# Side-chain replacements in a minibinder against an outer membrane β-barrel protein

The target was an outer membrane protein beta-barrel domain-containing protein.

Target sequence: MNTCLSLLMAVSMHIGLEGNYNNIHPHARCQIDNTITGAFYNSEESISIYAGKEFEIDRFVKLEVGLATGYSGGDIVPFMRYTDRGWFIAPAYEYDENNIGLTLGYEWKLK

Starting minibinder sequence: GSYEEMAKALMRAQMRKDQETALRYARYTGSEKLERLADRLEELLDQEEPDFKALAILMIEIMGEMDEIVIEREENGEEDDDEFFQ

A model of the two together, with the target as the first chain:
Amino acid sequence: MNTCLSLLMAVSMHIGLEGNYNNIHPHARCQIDNTITGAFYNSEESISIYAGKEFEIDRFVKLEVGLATGYSGGDIVPFMRYTDRGWFIAPAYEYDENNIGLTLGYEWKLK
Amino acid sequence: GSYEEMAKALMRAQMRKDQETALRYARYTGSEKLERLADRLEELLDQEEPDFKALAILMIEIMGEMDEIVIEREENGEEDDDEFFQ
């Protein structure tokens, strides 16, 4: 039985932001070719659902771009995430404070 | 909170593993720059209360440098052992 599903866990830190954020993110991801969809427990302690594309920059580096729900800044927001062998960097926008920062983290497969 | 400190601790642990891999790869390829970066990461990781922003920036530099070396070696037809990229 072949499935597109991966179960993952991530930890993160938020740099340049003032708020308190959840740092542990269970994540279910389905990938077929370069299309990614999934759900995760986000930094605002809510469930995000996302869909997007993964682009291979080189052998190890991927760029993920798409749309996600579950954030207080809007019903649907764009996201971008740069990944390299489990490490990831994503720009972060703190809407209420009008701050721009970075999320840095590490993600690994559970199954 | 304790979750933030736990996340930091987990990321520091992964940084130490990646530091060791980077140092081995630097010696394997003869890269003096990667070796200096790996040595600097070790120094920061050994601090009692390391500046996490400095750790993050250095980790990004190391990963980028490793990627550049891998790409250059592939262009020159050189093959690396898989152990470095697990």
């Amino acid at each position: 039985m072949n499935t597109c599903l991966s179960l993952l866990m991530a930890v993160s830190m938020h740099i340049g932001l003032e708020g308190n954020y959840n740092n542990i993110h269970p994540h279910a991801r389905c990938q077929i070719d370069n299309t990614i969809t999934g759900a995760f427990y986000n930094s605002e302690e809510s469930i995000s659902i996302y869909a997007g594309k993964e682009f291979e920059i080189d052998r190890f580096v991927k760029l993920e771009v798409g749309l996600a729900t579950g954030y207080s800044g809007g019903d649907i927001v764009p996201f971008m995430r740069y990944t390299d062998r489990g490490w990831f960097i994503a720009p972060a926008y703190e809407y209420d404070e009008n701050n721009i920062g970075l999320t840095l983290g590490y993600e690994w497969k559970l199954k | 909170g304790s979750y933030e400190e736990m996340a930091k601790a987990l990321m520091r642990a992964q940084m130490r593993k990646d530091q060791e891999t980077a140092l081995r790869y630097a010696r394997y390829t003869g890269s003096e720059k990667l070796e200096r970066l790996a040595d600097r990461l070790e120094e920061l990781l050994d601090q009692e209360e390391p500046d996490f922003k400095a750790l993050a920036i250095l980790m990004i530099e190391i990963m980028g440098e490793m990627d550049e070396i891998v790409i250059e070696r592939e262009e020159n037809g050189e093959e690396d052992d898989d152990e470095f990229f697990q």

All structures and binding effects were predictions from modelled interfaces, not measurements.

## Met11→Gln, Ala56→Ile and Glu74→Arg

This mutant ranked far lower than the starting design. In binder helix 1, Met11 had lain against target Ser12, Met13, Trp87 and Gly105; in a shifted pose, Gln11 met Val11 and Trp108 instead. In helix 3, the larger Ile56 reached target Val11, Ser12 and Gly105, while Arg74 switched the salt bridge from target Arg59 to Asp58. No single replacement could be blamed.

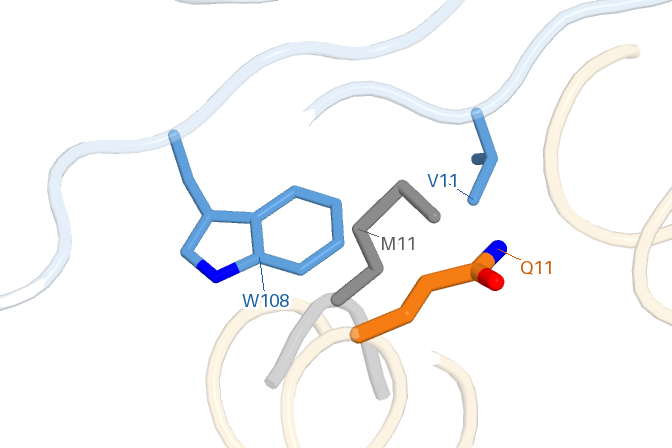
Met11→Gln near target Val11 and Trp108, with the old binder laid onto the new pose (old side chain gray, new orange, target residues blue). Each close-up shows one of several predicted models, with close polar atoms joined by dashes; only those that persist from model to model count as bonds in the text.

## Met11→His

Histidine alone was predicted to impair binding severely. The mutant could not be placed reliably on the target. A rigid, polar ring probably could not fill the largely nonpolar site that flexible methionine had occupied.

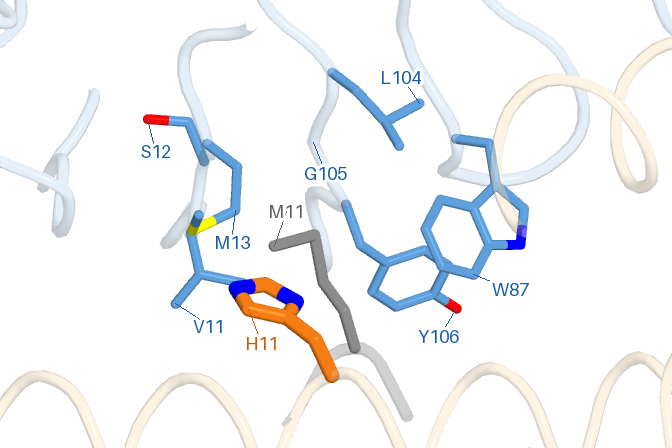
Met11→His laid onto the earlier pose, near target Ser12, Met13, Trp87 and Gly105.

## Met6→Leu, Ala7→Val and Met63→Asp

Together these replacements were computed to be highly unfavorable, and the binding mode became uncertain. In helix 1, Met6 had only grazed target Ile24, while Ala7 rested on Val11. In helix 3, Met63 had contacted target Asp84 and Arg85. Crowding at position 7 or repulsion from target Asp84 could have contributed.

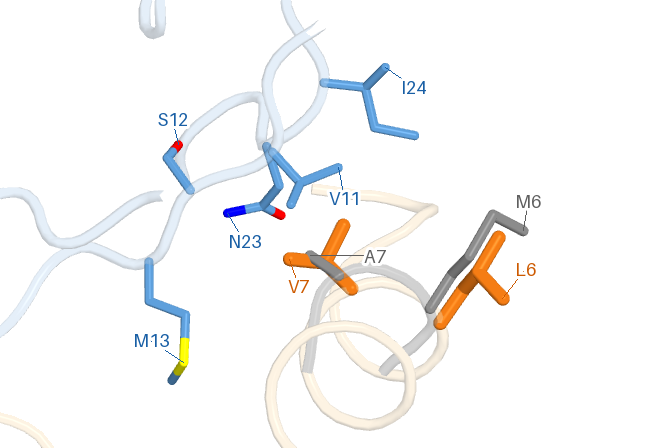
Ala7→Val and Met6→Leu near target Val11, Asn23 and Ile24.

## Asp18→Phe

Phenylalanine in this helix 1 position was expected to hurt greatly. Asp18 had hydrogen-bonded to target Trp87, whose indole NH is a donor. Phenylalanine has no side-chain acceptor, which may explain why no dependable pose emerged.

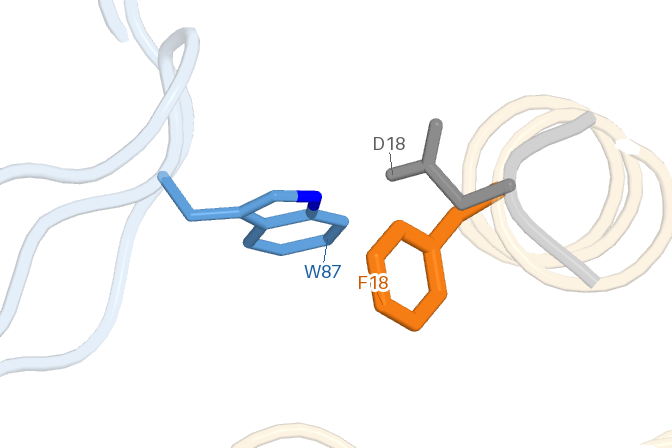
Asp18→Phe laid onto the earlier pose, beside target Trp87.

## Leu10→Phe and Met59→Asp

The double mutant ranked lower. In helix 1, Phe10 kept leucine's contact with target Val11 and added Tyr106 and Trp108. In helix 3, Asp59 still touched target Trp87, but set a charge where methionine had offered nonpolar surface. That cost may have outweighed the added contacts, although the ring itself could also have fitted poorly.

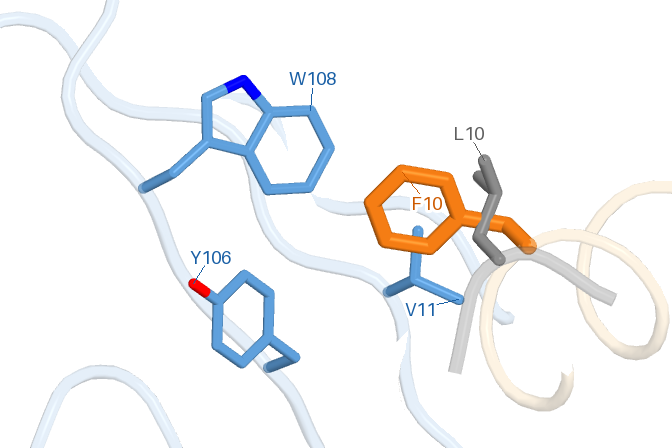
Leu10→Phe with target Val11, Tyr106 and Trp108.

## Met63→Pro

Proline was predicted to diminish binding sharply, and the model gave no trustworthy complex. Lacking a backbone NH, it probably distorted helix 3, besides removing the long side chain that had reached target Asp84 and Arg85.

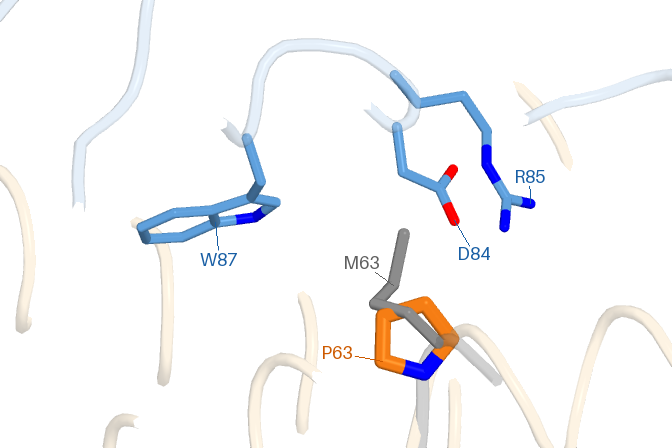
Met63→Pro near target Asp84, Arg85 and Trp87.

## Asp18→Glu and Ala54→Glu

This pair was predicted to improve binding and became the running best. The longer Glu18 preserved the hydrogen bond to target Trp87 and also lay against that residue. Position 54, in helix 3, made no persistent target contact before or after. Elsewhere, binder Ala7 gained contact with target Asn23, and binder Glu74 nestled against Arg59. Glu18 offered the more visible explanation, but its effect was not isolated.

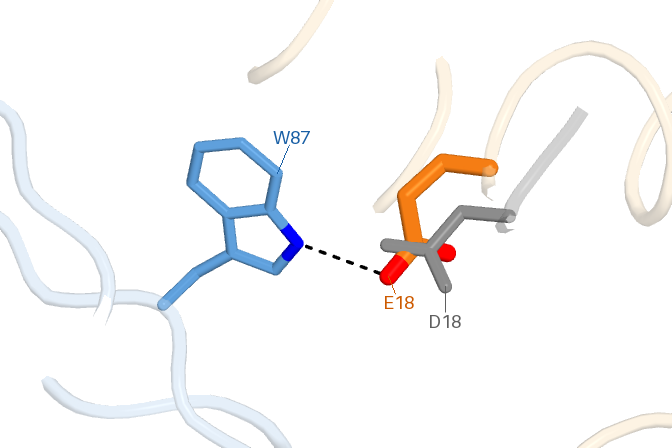
Asp18→Glu beside target Trp87.

## Val70→Ala

Trimming this helix 3 side chain was computed to be favorable, and the mutant became the running best. Alanine still touched target Phe60, which binder Ile71 now reached too. Phe85, in the binder's terminal loop, gained target Arg85, although Glu74 kept only its salt bridge to Arg59. The smaller side chain may have let the helix settle more closely around Phe60.

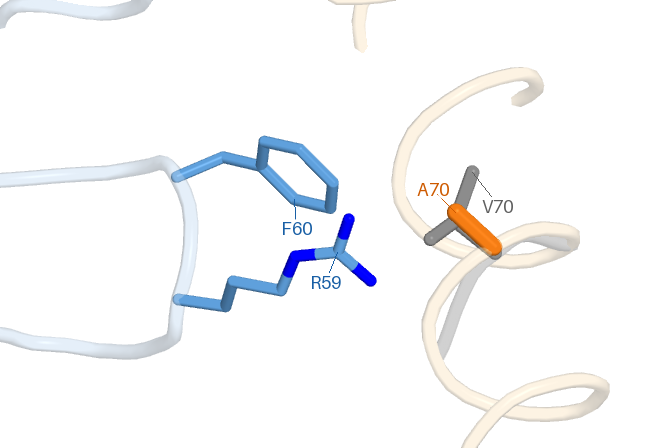
Val70→Ala with target Arg59 and Phe60.

## Asp67→Trp, Glu74→Gln and Phe85→Tyr

These replacements were expected to hurt. In helix 3, Asp67 and Glu74 had formed salt bridges with target Arg85 and Arg59, respectively, and neither new residue could do so. The binder adopted a different pose, with Trp67 against target Phe55 and Val65, while Gln74 and Tyr85 made only glancing contacts. The lost charge pairs may have helped fix the original orientation.

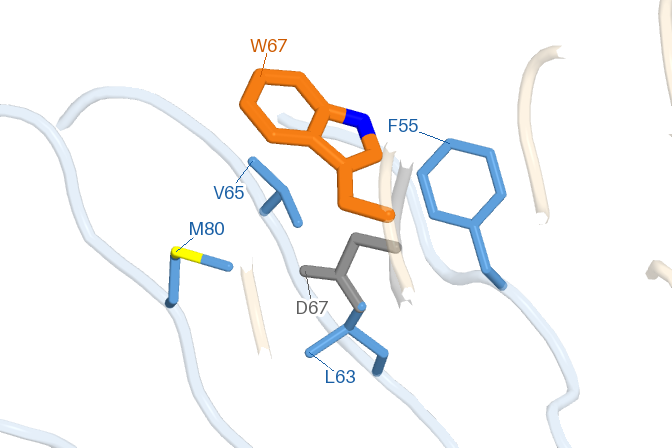
Asp67→Trp near target Phe55 and Val65, with the old binder laid onto the new pose.

## Asp67→Gln

With this replacement alone, the design ranked far lower and had no well-defined pose. Asp67 had touched target Phe60 and paired with Arg85, despite lying near the like-charged Asp84. The result suggested that the salt bridge was worth more than relief from that repulsion.

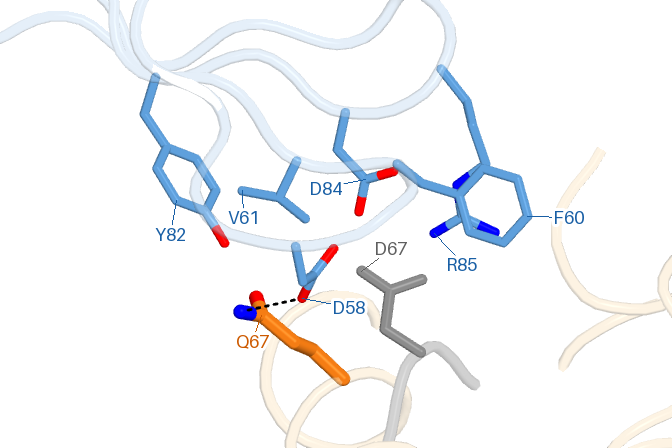
Asp67→Gln among target Asp58, Phe60, Asp84 and Arg85.

## Ile60→Leu

Predicted binding was essentially unchanged, so the running best stood. Leucine retained this helix 3 position's contact with target Ile89 and added Leu104. The nonpolar patch apparently accepted either isomer.

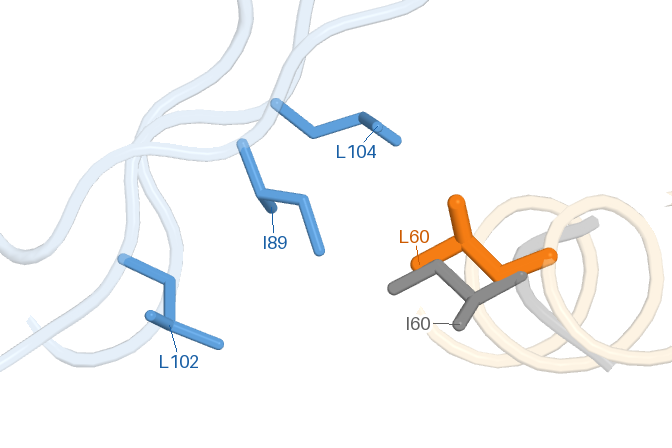
Ile60→Leu with target Ile89 and Leu104.

## Ala56→Gly

This mutant ranked about level with the running best and was not kept. Alanine had rested on target Ile15, whereas glycine only brushed Ile15 and Leu104. The methyl group seemed to contribute little.

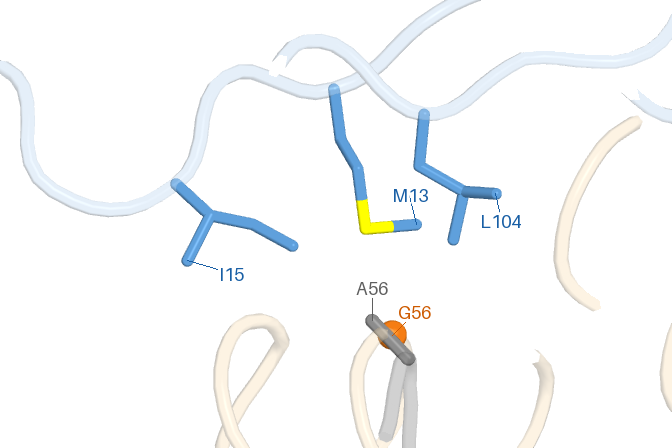
Ala56→Gly near target Met13, Ile15 and Leu104.

## Glu18→Tyr

Tyrosine was computed to be strongly unfavorable. It lost glutamate's hydrogen bond and scarcely reached target Trp87, while binder Met11 lost contact with target Leu104. As with phenylalanine, a bulky ring appeared to be a poor substitute for a carboxylate.

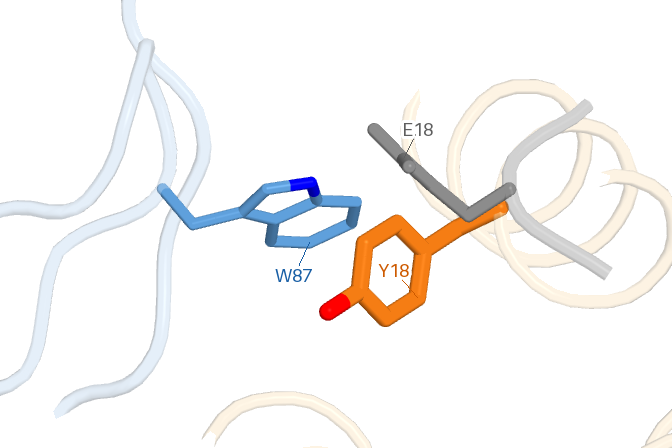
Glu18→Tyr beside target Trp87.

## Gln14→Phe and Gln86→Tyr

The pair was expected to make little difference and was not carried forward. In helix 1, Phe14 kept glutamine's contacts with target Trp87 and Tyr106 and added Val11 and Trp108, but binder Ala7 traded target Val11 for Ile24. Terminal residue 86 stayed at the fringe of the interface. The broader aromatic contact brought no evident net gain.

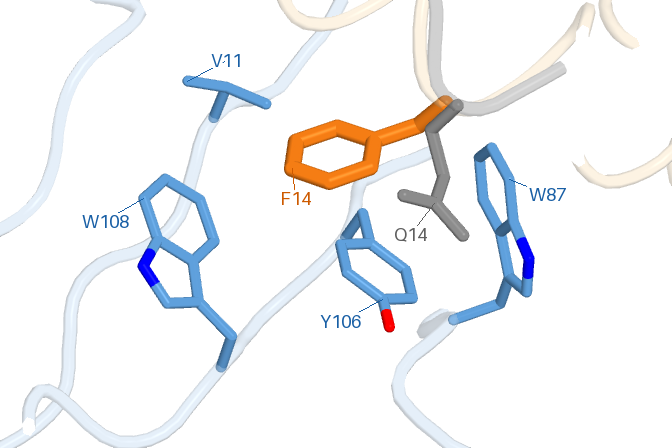
Gln14→Phe with target Val11, Trp87, Tyr106 and Trp108.

## Gln14→Arg, Glu18→Asp and Lys53→Arg

This combination was predicted to boost binding and became the running best. Arg14 lay against target Trp87 and Tyr106 and added a hydrogen bond to Tyr106; arginine suits aromatic surroundings because it offers a flat, charged group bearing hydrogen-bond donors. The restored Asp18 kept the bond to Trp87 but lost the extra packing. In helix 3, Arg53 touched target Ile15 as lysine had. Binder Glu4 and Lys8 also gained target Met13. Arg14 was a plausible source of the gain, but was not tested alone.

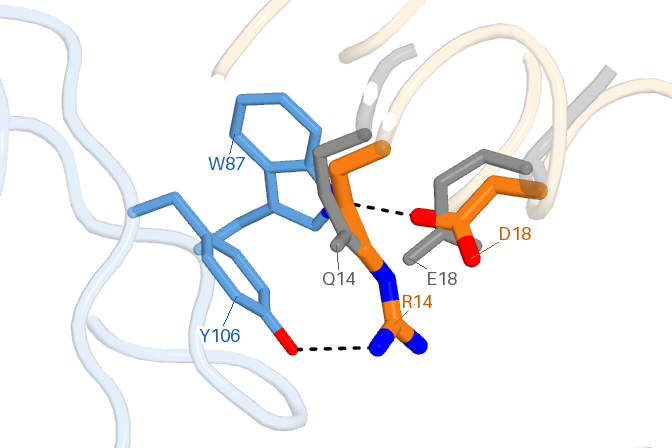
Gln14→Arg and Glu18→Asp with target Trp87 and Tyr106.

## Leu10→Tyr and Arg14→His

The mutant ranked below the running best. Tyr10 extended from target Val11 to Tyr106 and Trp108, and His14 preserved arginine's contacts, including the hydrogen bond. The contacts therefore did not explain the decline, though both mutants with a ring at position 10 had ranked lower.

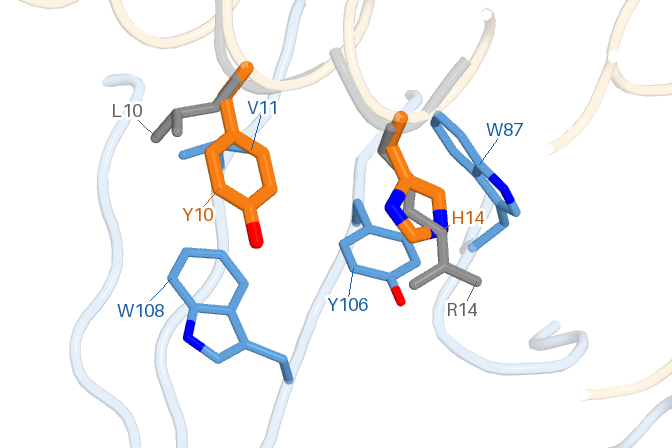
Arg14→His and Leu10→Tyr with target Val11, Trp87, Tyr106 and Trp108.

## Glu4→Met and Arg14→Tyr

These helix 1 replacements were predicted to impair binding greatly, leaving the pose unresolved. Glu4 had contacted target Met13 and Asn23, and Arg14 had hydrogen-bonded to Tyr106. Since an earlier mutant had tolerated Phe14, aromatic bulk alone was not a convincing explanation.

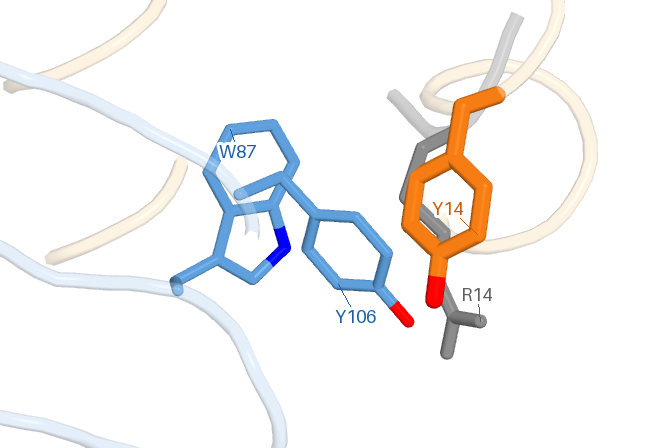
Arg14→Tyr laid onto the earlier pose, near target Trp87 and Tyr106.

## The resulting design

The best design overall carried Gln14→Arg, Lys53→Arg, Ala54→Glu and Val70→Ala, with position 18 back at aspartate. It ranked far higher than the start, and its interface was predicted with confidence.

Final sequence: GSYEEMAKALMRARMRKDQETALRYARYTGSEKLERLADRLEELLDQEEPDFRELAILMIEIMGEMDEIAIEREENGEEDDDEFFQ

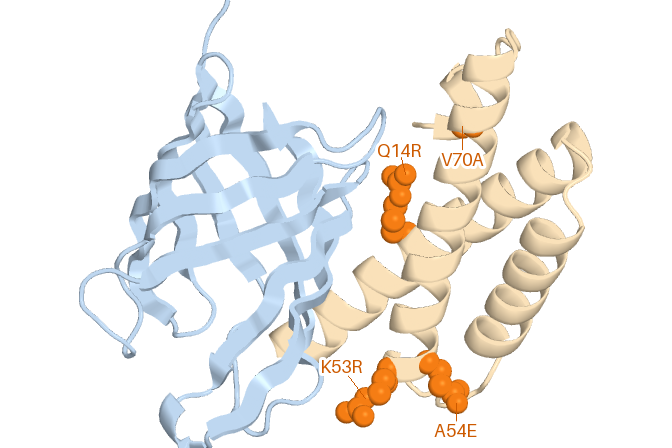
The final complex, with the target pale blue, the binder pale orange and side chains differing from the start as orange spheres.

## What the target wants from a binder

The predictions favored nonpolar side chains over the target's strands, centered on Trp87. Binder Met11, Met15, Met59 and Met63 surrounded that residue, with Met11 also reaching target Val11, Leu104 and Gly105. Isoleucine or leucine at binder position 60 suited target Ile89. Polar partners completed this region: aspartate or glutamate at position 18 for Trp87 and, less certainly, arginine at 14 for Tyr106.

At the target's loops, the predictions favored binder Asp67 paired with Arg85, and a small Ala70 beside Phe60, supported by binder Ile71 and Phe85. Binder Glu74 paired with target Arg59, although its value was never isolated.

The clearest replacements to avoid were histidine at binder position 11, Phe or Tyr at 18, proline at 63 and glutamine at 67. Rings at 10 and aspartate at 59 or 63 were suspect, but appeared only in combinations. Added contacts did not by themselves improve predicted binding, and every design that advanced kept its nonpolar center, its hydrogen bond to Trp87 and its salt bridges.